Student: The target is a Montipora protein, dTTP/UTP pyrophosphatase-like isoform X2: MFWKIPSKRPWKWQEELIESRYTPAEHIVCGTSPLGAPEEKKEHLIIGADTVVVLNDKILEKPKDKDNAFEMLQSLSGKNHKVFSGVTLVQGDLSKAGEDSNIVQFYEETLVSFGHLTDDVIHGYIKTGEPMDKAGSYGIQGIGGTLVKSIQGDYFNVMGFPLYHFCLQIRKLFESKTSLYK

The starting binder is a nanobody: EVQLQASGGGFVQPGGSLRLSCAASGYTFGIFTVGWFRQAPGKEREFVSAIFVPGPSITYYADSVKGRFTISRDNSKNTVYLQMNSLRAEDTATYYCAPALSFRGPGTEANYAYWGQGTQVTVSS

Predicted starting complex, target first:
Amino acid sequence: MFWKIPSKRPWKWQEELIESRYTPAEHIVCGTSPLGAPEEKKEHLIIGADTVVVLNDKILEKPKDKDNAFEMLQSLSGKNHKVFSGVTLVQGDLSKAGEDSNIVQFYEETLVSFGHLTDDVIHGYIKTGEPMDKAGSYGIQGIGGTLVKSIQGDYFNVMGFPLYHFCLQIRKLFESKTSLYK
Amino acid sequence: EVQLQASGGGFVQPGGSLRLSCAASGYTFGIFTVGWFRQAPGKEREFVSAIFVPGPSITYYADSVKGRFTISRDNSKNTVYLQMNSLRAEDTATYYCAPALSFRGPGTEANYAYWGQGTQVTVSS
């Protein structure tokens, strides 16, 4: 579950600044303003995430075309591969436009085992269109979940966001600030 | 604040070797990819090499350094190394290392942030 982002932003610089510094698949802005204290510093959290599939020391990106998707899925058939998601947290007062930002990065890894895939299964899956915008040419939460025999680790990481690890990092970040004032 | 500090530069004759180090200063650096870039005076900063840090050792090199430079990591020390062999005059530059903000585009400067101070490498006879 993602943190809520502000429904309205006081500025559009967010997209331009983030695009100049980050190319994650997803950006999320979370407000952390204290209740009833408008003069207090408002902190925002920008969340970027990126997910890759790694087989035999090679990163499998999104397929270029259907033939490439077939080659990727065939290479994954009956094998284990790893899914890595990297998360970047940027915390700061957005009124200062990135000045004095605190950045935290972490990653999560999950082992994924594919069943044996026949050519007919691979062609049928590609025909759905689902592989074409996915790293490694599959998505576990959709039809591609039928290709996955088992996983070791965080399921949400395979979906593209390491939810539990993210929550741990948010707690650390919040507790660190709280302890400065205890 | 995450900072990567580059070190190990110096003067060397053509054909010589140097090893640069890129070490994290501070904490909480779950590094995805570390990239080396270089900038000669009056030129744009250009990609040299990068290494995927989590899991398997996956490396990238600019064509101009392939076969001469080797990037490696020591996860126990949170340090990335750039071994530069067969150095040439055109390798003279300030070398920078930086963490990537994404797994994609390891040669794309825009994917890197928190550029620390570089280390000067001078190759001359």

Where do they meet?

Tutor: Mainly on target strands carrying Asp50, Val52, Phe84, Gly86, Gln105 and Tyr107, and a loop around Asp57. Numbering is sequential along each chain, without an antibody scheme. All structures and binding effects here are computed, not measured. Each variant is compared with its parent, the best design so far.

Student: If the binder carries Gly30Arg/Phe32Leu/Pro54Lys, does predicted binding strengthen?

Tutor: No, it weakens sharply, and no reliable pose emerges. In the parent, Gly30 hydrogen-bonds backbone to backbone with target Gln105, Phe32 rests against target Gly86, and Pro54 meets target Phe84 and Tyr107. Long, charged side chains may fit poorly here.

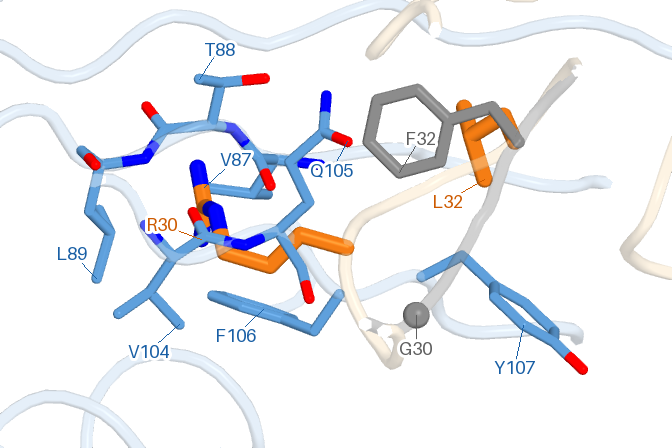
Phe32Leu and Gly30Arg overlaid on the parent's pose near target Gln105, with old side chains gray, new ones orange and target residues blue. Here and below, any dashes link polar atoms that lie close in one sampled model; the text counts only contacts that most of the models share.

Student: Is Gly30Met/Phe103Asn/Ala110Phe predicted to strengthen or weaken binding?

Tutor: To weaken it greatly, leaving the pose uncertain. CDR3's Phe103 covers target Val52, Phe84 and Gly86, a largely nonpolar patch that small, polar asparagine probably suits badly. The other replacements could contribute.

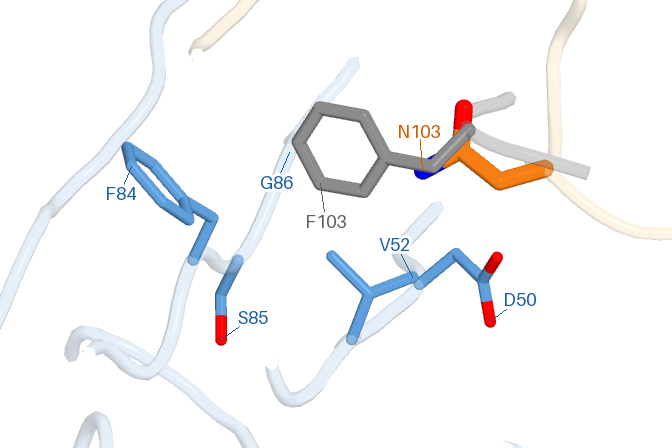
Phe103Asn beside target Val52 and Phe84.

Student: Would one expect Ser102Gly/Asn111His to bind less well than the parent?

Tutor: No, better binding is predicted, so this becomes the parent. Gly102 gives up serine's hydrogen bond to target Asp50, and position 111 has no steady contact either way. The pose shifts, and Arg104 loses its bond to target Thr51's backbone. Glycine may let CDR3 settle more comfortably, but the contacts don't explain the gain.

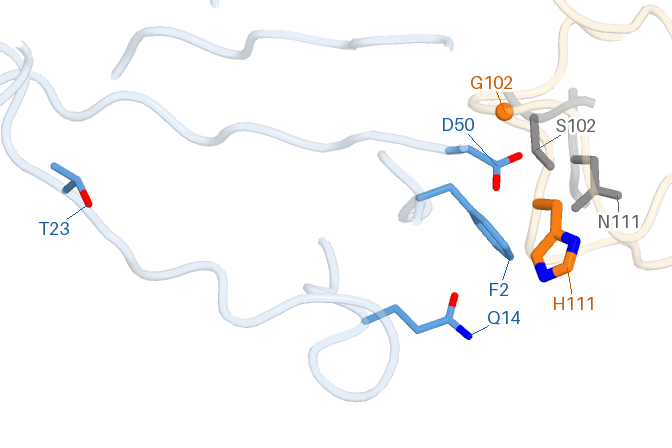
Ser102Gly and Asn111His with target Phe2 and Asp50.

Student: Does Gly55Ser/Tyr114Leu make a weaker predicted binder?

Tutor: Yes, it is predicted to be weaker. Position 55 trades a glancing contact with target Phe84 for one with target Asn56, while Leu114 still meets target Ile103. Arg104 loses its backbone hydrogen bond to target Asp50, a possible cost of the shifted pose.

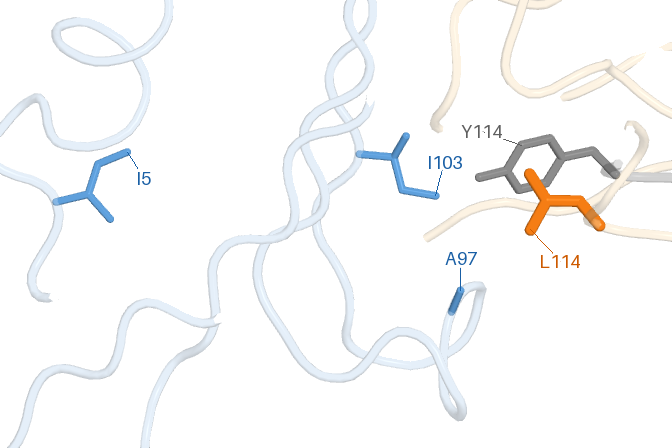
Tyr114Leu beside target Ile103.

Student: Does Phe52Tyr/Gly102Leu improve or worsen predicted binding?

Tutor: It worsens it greatly. Tyr52 in CDR2 keeps target Ile59 but loses target Phe84, and Leu102 presses against target Gly48 and Asp50. A hydroxyl on a nonpolar patch, or bulk beside the aspartate, could be responsible.

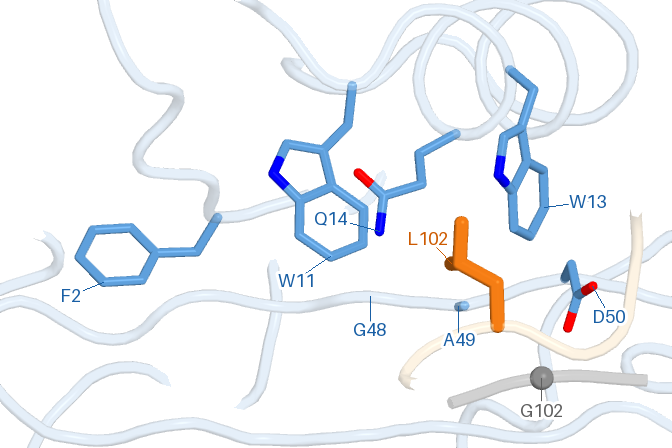
Gly102Leu near target Gly48 and Asp50.

Student: With Tyr27Gln/Ala100Ile, would modelled binding get stronger?

Tutor: No, much weaker, with no dependable pose. Tyr27 has no steady contact and Ala100 only grazes target Gln105, so lost contacts explain little. Branched isoleucine might distort CDR3.

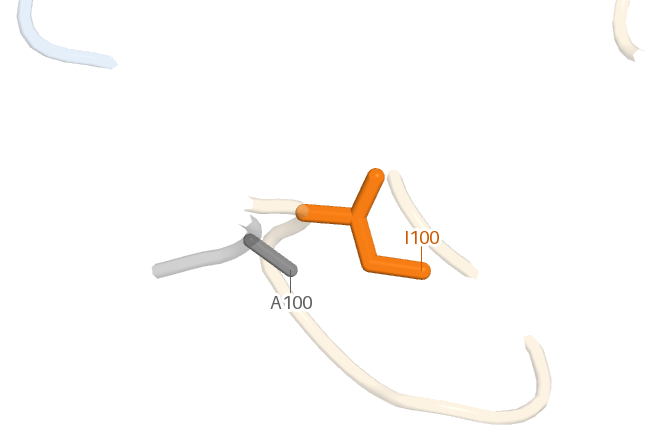
Ala100Ile overlaid on the parent's pose, with no target residue close enough to draw.

Student: Which way is Ile31Tyr/Pro54Ile/Pro56Asn predicted to move binding?

Tutor: Far downward, and the binder cannot be placed reliably. Ile31 lies along target residues Gln105 to Tyr107, Pro54 against target Phe84 and Tyr107, and Pro56 against target Asp57. Losing both prolines may loosen CDR2.

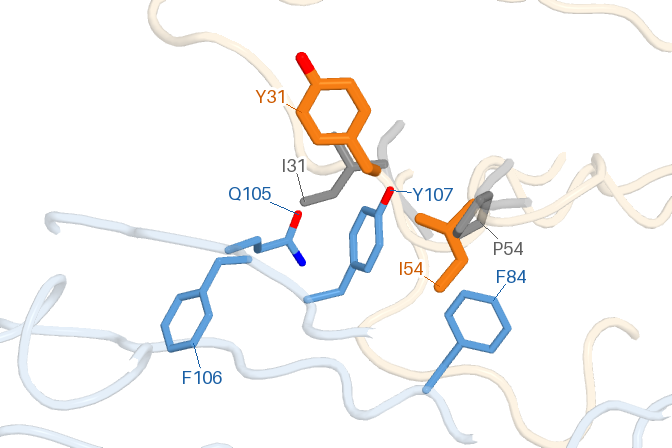
Pro54Ile and Ile31Tyr near target Phe84 and Tyr107.

Student: Should I expect Tyr112Asp/Tyr114Gly to bind less well?

Tutor: Yes, far weaker binding is predicted, without a trustworthy pose. Tyr112 only brushes target Lys4, but Tyr114 leans on target Ile103, and glycine leaves no side chain to cover it.

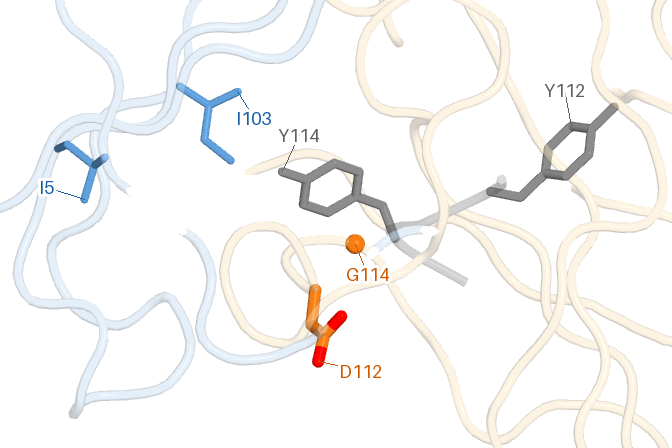
Tyr114Gly and Tyr112Asp with target Ile5 and Ile103.

Student: I wonder whether Ser57Asn/Tyr114Arg weakens predicted binding.

Tutor: It comes out about equivalent, so the parent stays. Asn57 gains a backbone hydrogen bond to target Asp57, and Arg114 still meets target Ile103, presumably through its hydrocarbon stem. Leu101 gains a backbone bond to target Thr88, while Phe52 loses target Ile59. These changes may cancel.

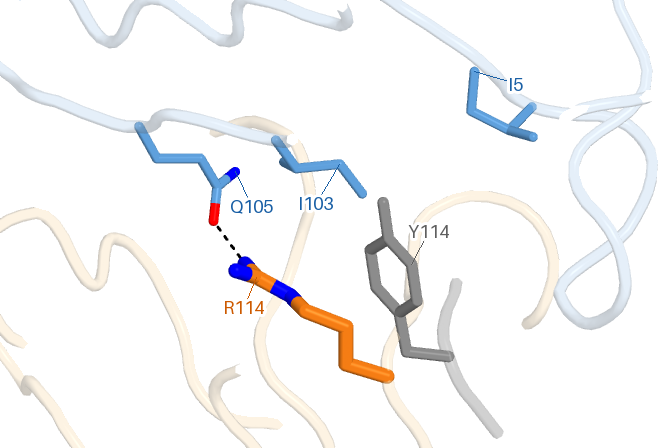
Tyr114Arg near target Ile103 and Gln105.

Student: Can you tell me whether Pro56Asn/Arg104Lys helps or hurts in the predictions?

Tutor: It hurts badly. Asn56 loses proline's contact with target Asp57. Lys104 keeps the backbone bond to target Asp50 but loses arginine's salt bridge and packing. Positive charge alone seems insufficient there.

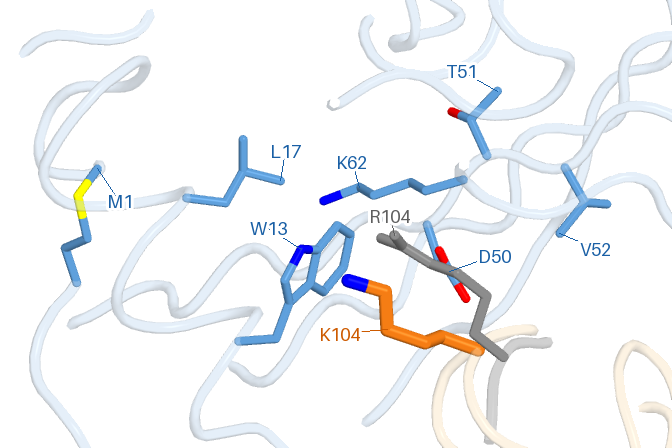
Arg104Lys beside target Asp50 and Val52.

Student: If the binder carries Phe32Tyr/Leu101Val/Glu109Pro, is stronger binding predicted?

Tutor: No, far weaker, with the pose unresolved. Phe32 sits against target Gly86 and Tyr107, Leu101 reaches target Trp3, Lys4 and Ile5, and Glu109 skims target Lys4. A buried hydroxyl, shorter reach or a kinked CDR3 could each matter.

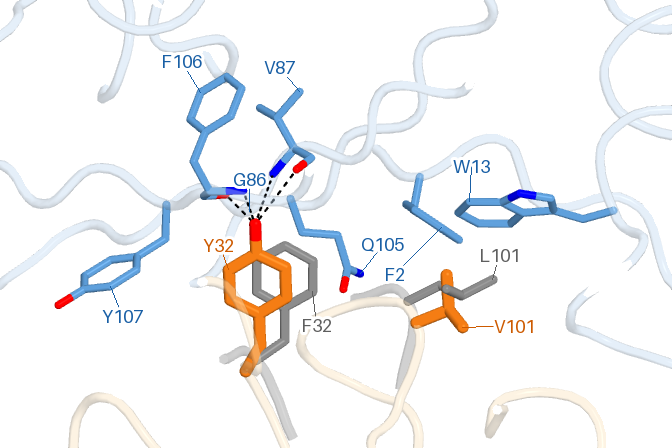
Phe32Tyr and Leu101Val with target Trp13, Gly86 and Tyr107.

Student: Is Phe103Leu/Glu109Pro predicted to tighten or loosen binding?

Tutor: To loosen it. Leu103 keeps phenylalanine's partners, including the backbone bond to target Asp50, and Pro109 loses only a faint contact with target Lys4. The contacts leave this unexplained, though a flat ring may fill the patch better.

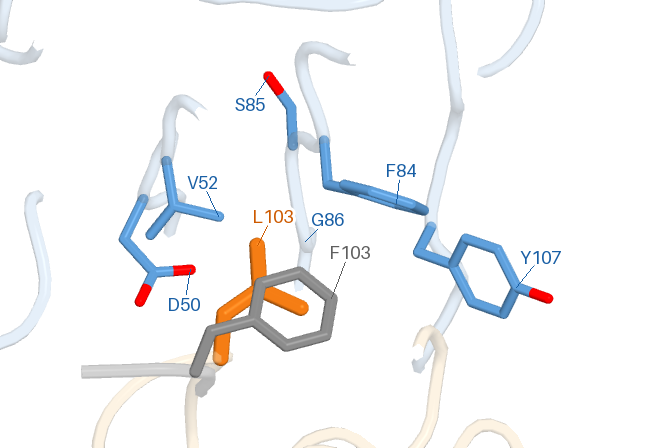
Phe103Leu among target Val52, Phe84 and Gly86.

Student: Would one anticipate poorer modelled binding from Pro54Ile/Leu101Ile/Arg104Lys?

Tutor: Yes, weaker binding is predicted, in a different pose. Ile54 leaves target Phe84 for the strand around target Phe106, Ile101 has no steady partner, and Lys104 loses both the salt bridge and the backbone bond to target Asp50. Lysine again fails to reproduce arginine's contacts.

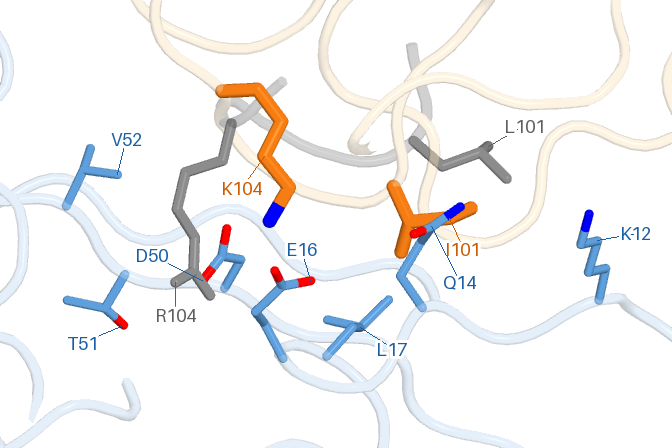
Arg104Lys and Leu101Ile with target Leu17 and Asp50.

Student: Does Phe29Ser/Arg104His/Tyr114Leu make this a weaker binder in the model?

Tutor: No, the model makes it stronger, and it becomes the parent. His104 keeps the backbone bond to target Asp50 and replaces the salt bridge with a side-chain hydrogen bond, so a salt bridge appears dispensable. Ser29 newly grazes target Gln105 and Phe106, and Leu114 retains target Ile103. Elsewhere, Phe52 gains target Val52, Pro56 gains target Val54, and Leu101's backbone bonds to target Thr88. No single replacement can take the credit.

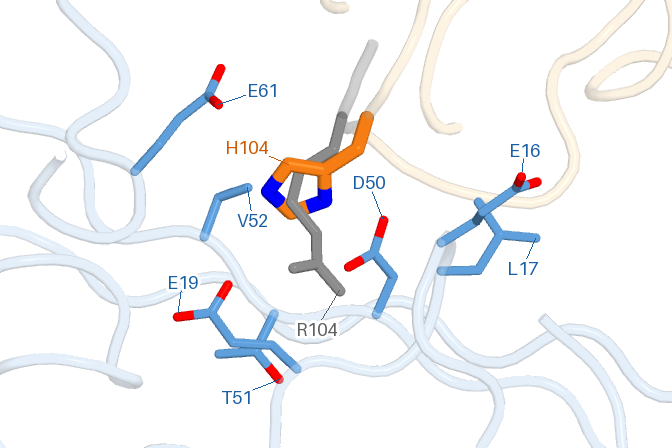
Arg104His near target Asp50 and Thr51.

Student: Does Ser29Tyr/Phe32Ile/Pro99His improve or worsen computed binding?

Tutor: It worsens it severely, and no convincing pose remains. Ser29 and Pro99 lightly touch target Gln105, while Phe32 spreads across the strands bearing target Gly86 and Tyr107. Larger rings or isoleucine's early branch may disturb that fit.

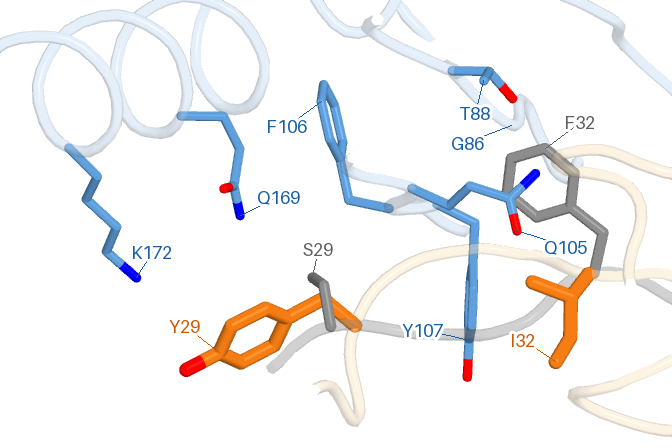
Phe32Ile and Ser29Tyr overlaid on the parent's pose near target Gln105 and Phe106.

Student: Would Gly30Arg/Phe32Leu/Ile58Leu give stronger predicted binding?

Tutor: No, far weaker, again without a reliable pose. Gly30 lies close to target residues Gln105 to Tyr107, where arginine may lack room. Phe32's broad contact also changes, as does Ile58, which rests on target Asp57, Lys58 and Ile59.

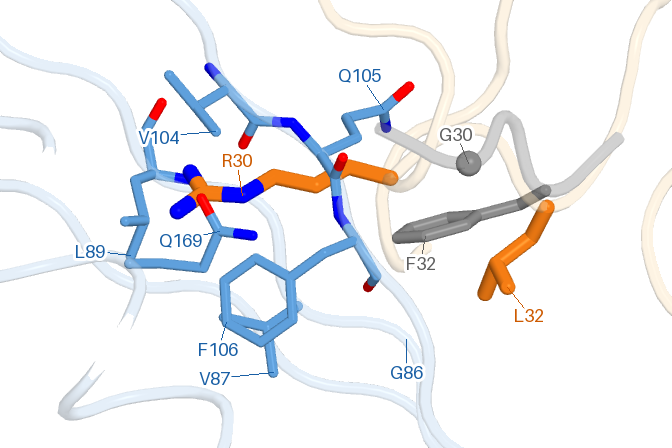
Phe32Leu and Gly30Arg overlaid on the parent's pose near target Gly86 and Phe106.

Student: Is Phe32Leu/Ser57Pro predicted to strengthen or weaken binding?

Tutor: To strengthen it, and both replacements are kept. Leu32 holds target Gly86 and Tyr107 while releasing target Val87, Gln105 and Phe106. Position 57 has no steady contact before or after, though proline may stiffen CDR2. Leucine is thus tolerated at 32, which casts suspicion on Gly30Arg, its companion in both earlier variants.

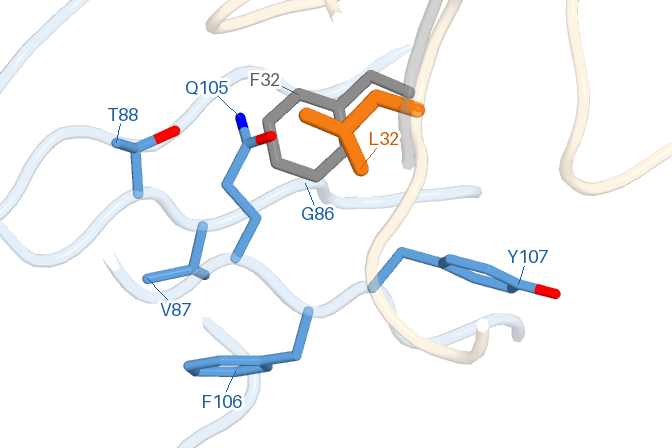
Phe32Leu near target Gly86 and Tyr107.

Student: Which design is best overall?

Tutor: That one, with a confidently modelled interface and far better predicted binding than the start. It carries Phe29Ser/Phe32Leu/Ser57Pro/Ser102Gly/Arg104His/Asn111His/Tyr114Leu: EVQLQASGGGFVQPGGSLRLSCAASGYTSGILTVGWFRQAPGKEREFVSAIFVPGPPITYYADSVKGRFTISRDNSKNTVYLQMNSLRAEDTATYYCAPALGFHGPGTEAHYALWGQGTQVTVSS

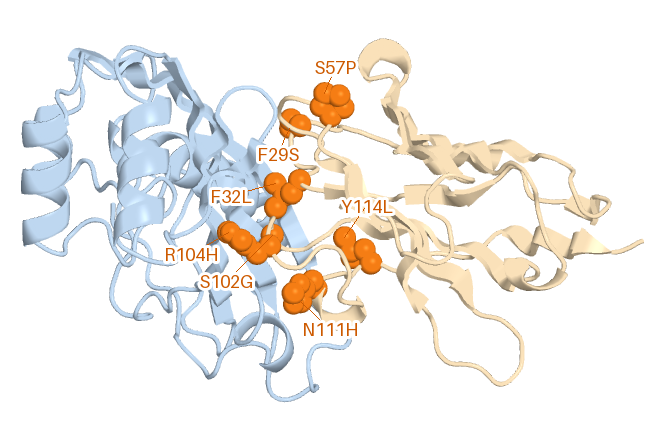
The final complex, with the target pale blue, the binder pale orange and side chains differing from the start as orange spheres.

Student: So what does this target want from a binder?

Tutor: The predictions favor nonpolar cover for its strands: binder Phe103, Phe52 and Pro54 around target Phe84, Leu32 against target Gly86 and Tyr107, and Leu101 against target Trp13. Binder Pro56 and Ile58 meet the target's Asp57 loop, and position 114 needs enough hydrocarbon to reach target Ile103.

They also favor hydrogen bonds: from the backbones of binder residues 103 and 104 to target Asp50, with His104's side chain joining in, and from those of Ala100 and Leu101 to target Gln105 and Thr88.

They disfavor bulk at binder positions 30, 100 and 102, lysine at 104, glycine at 114, and replacing Phe103, Pro54 or Pro56. Since replacements always come in groups, each of these preferences is an inference.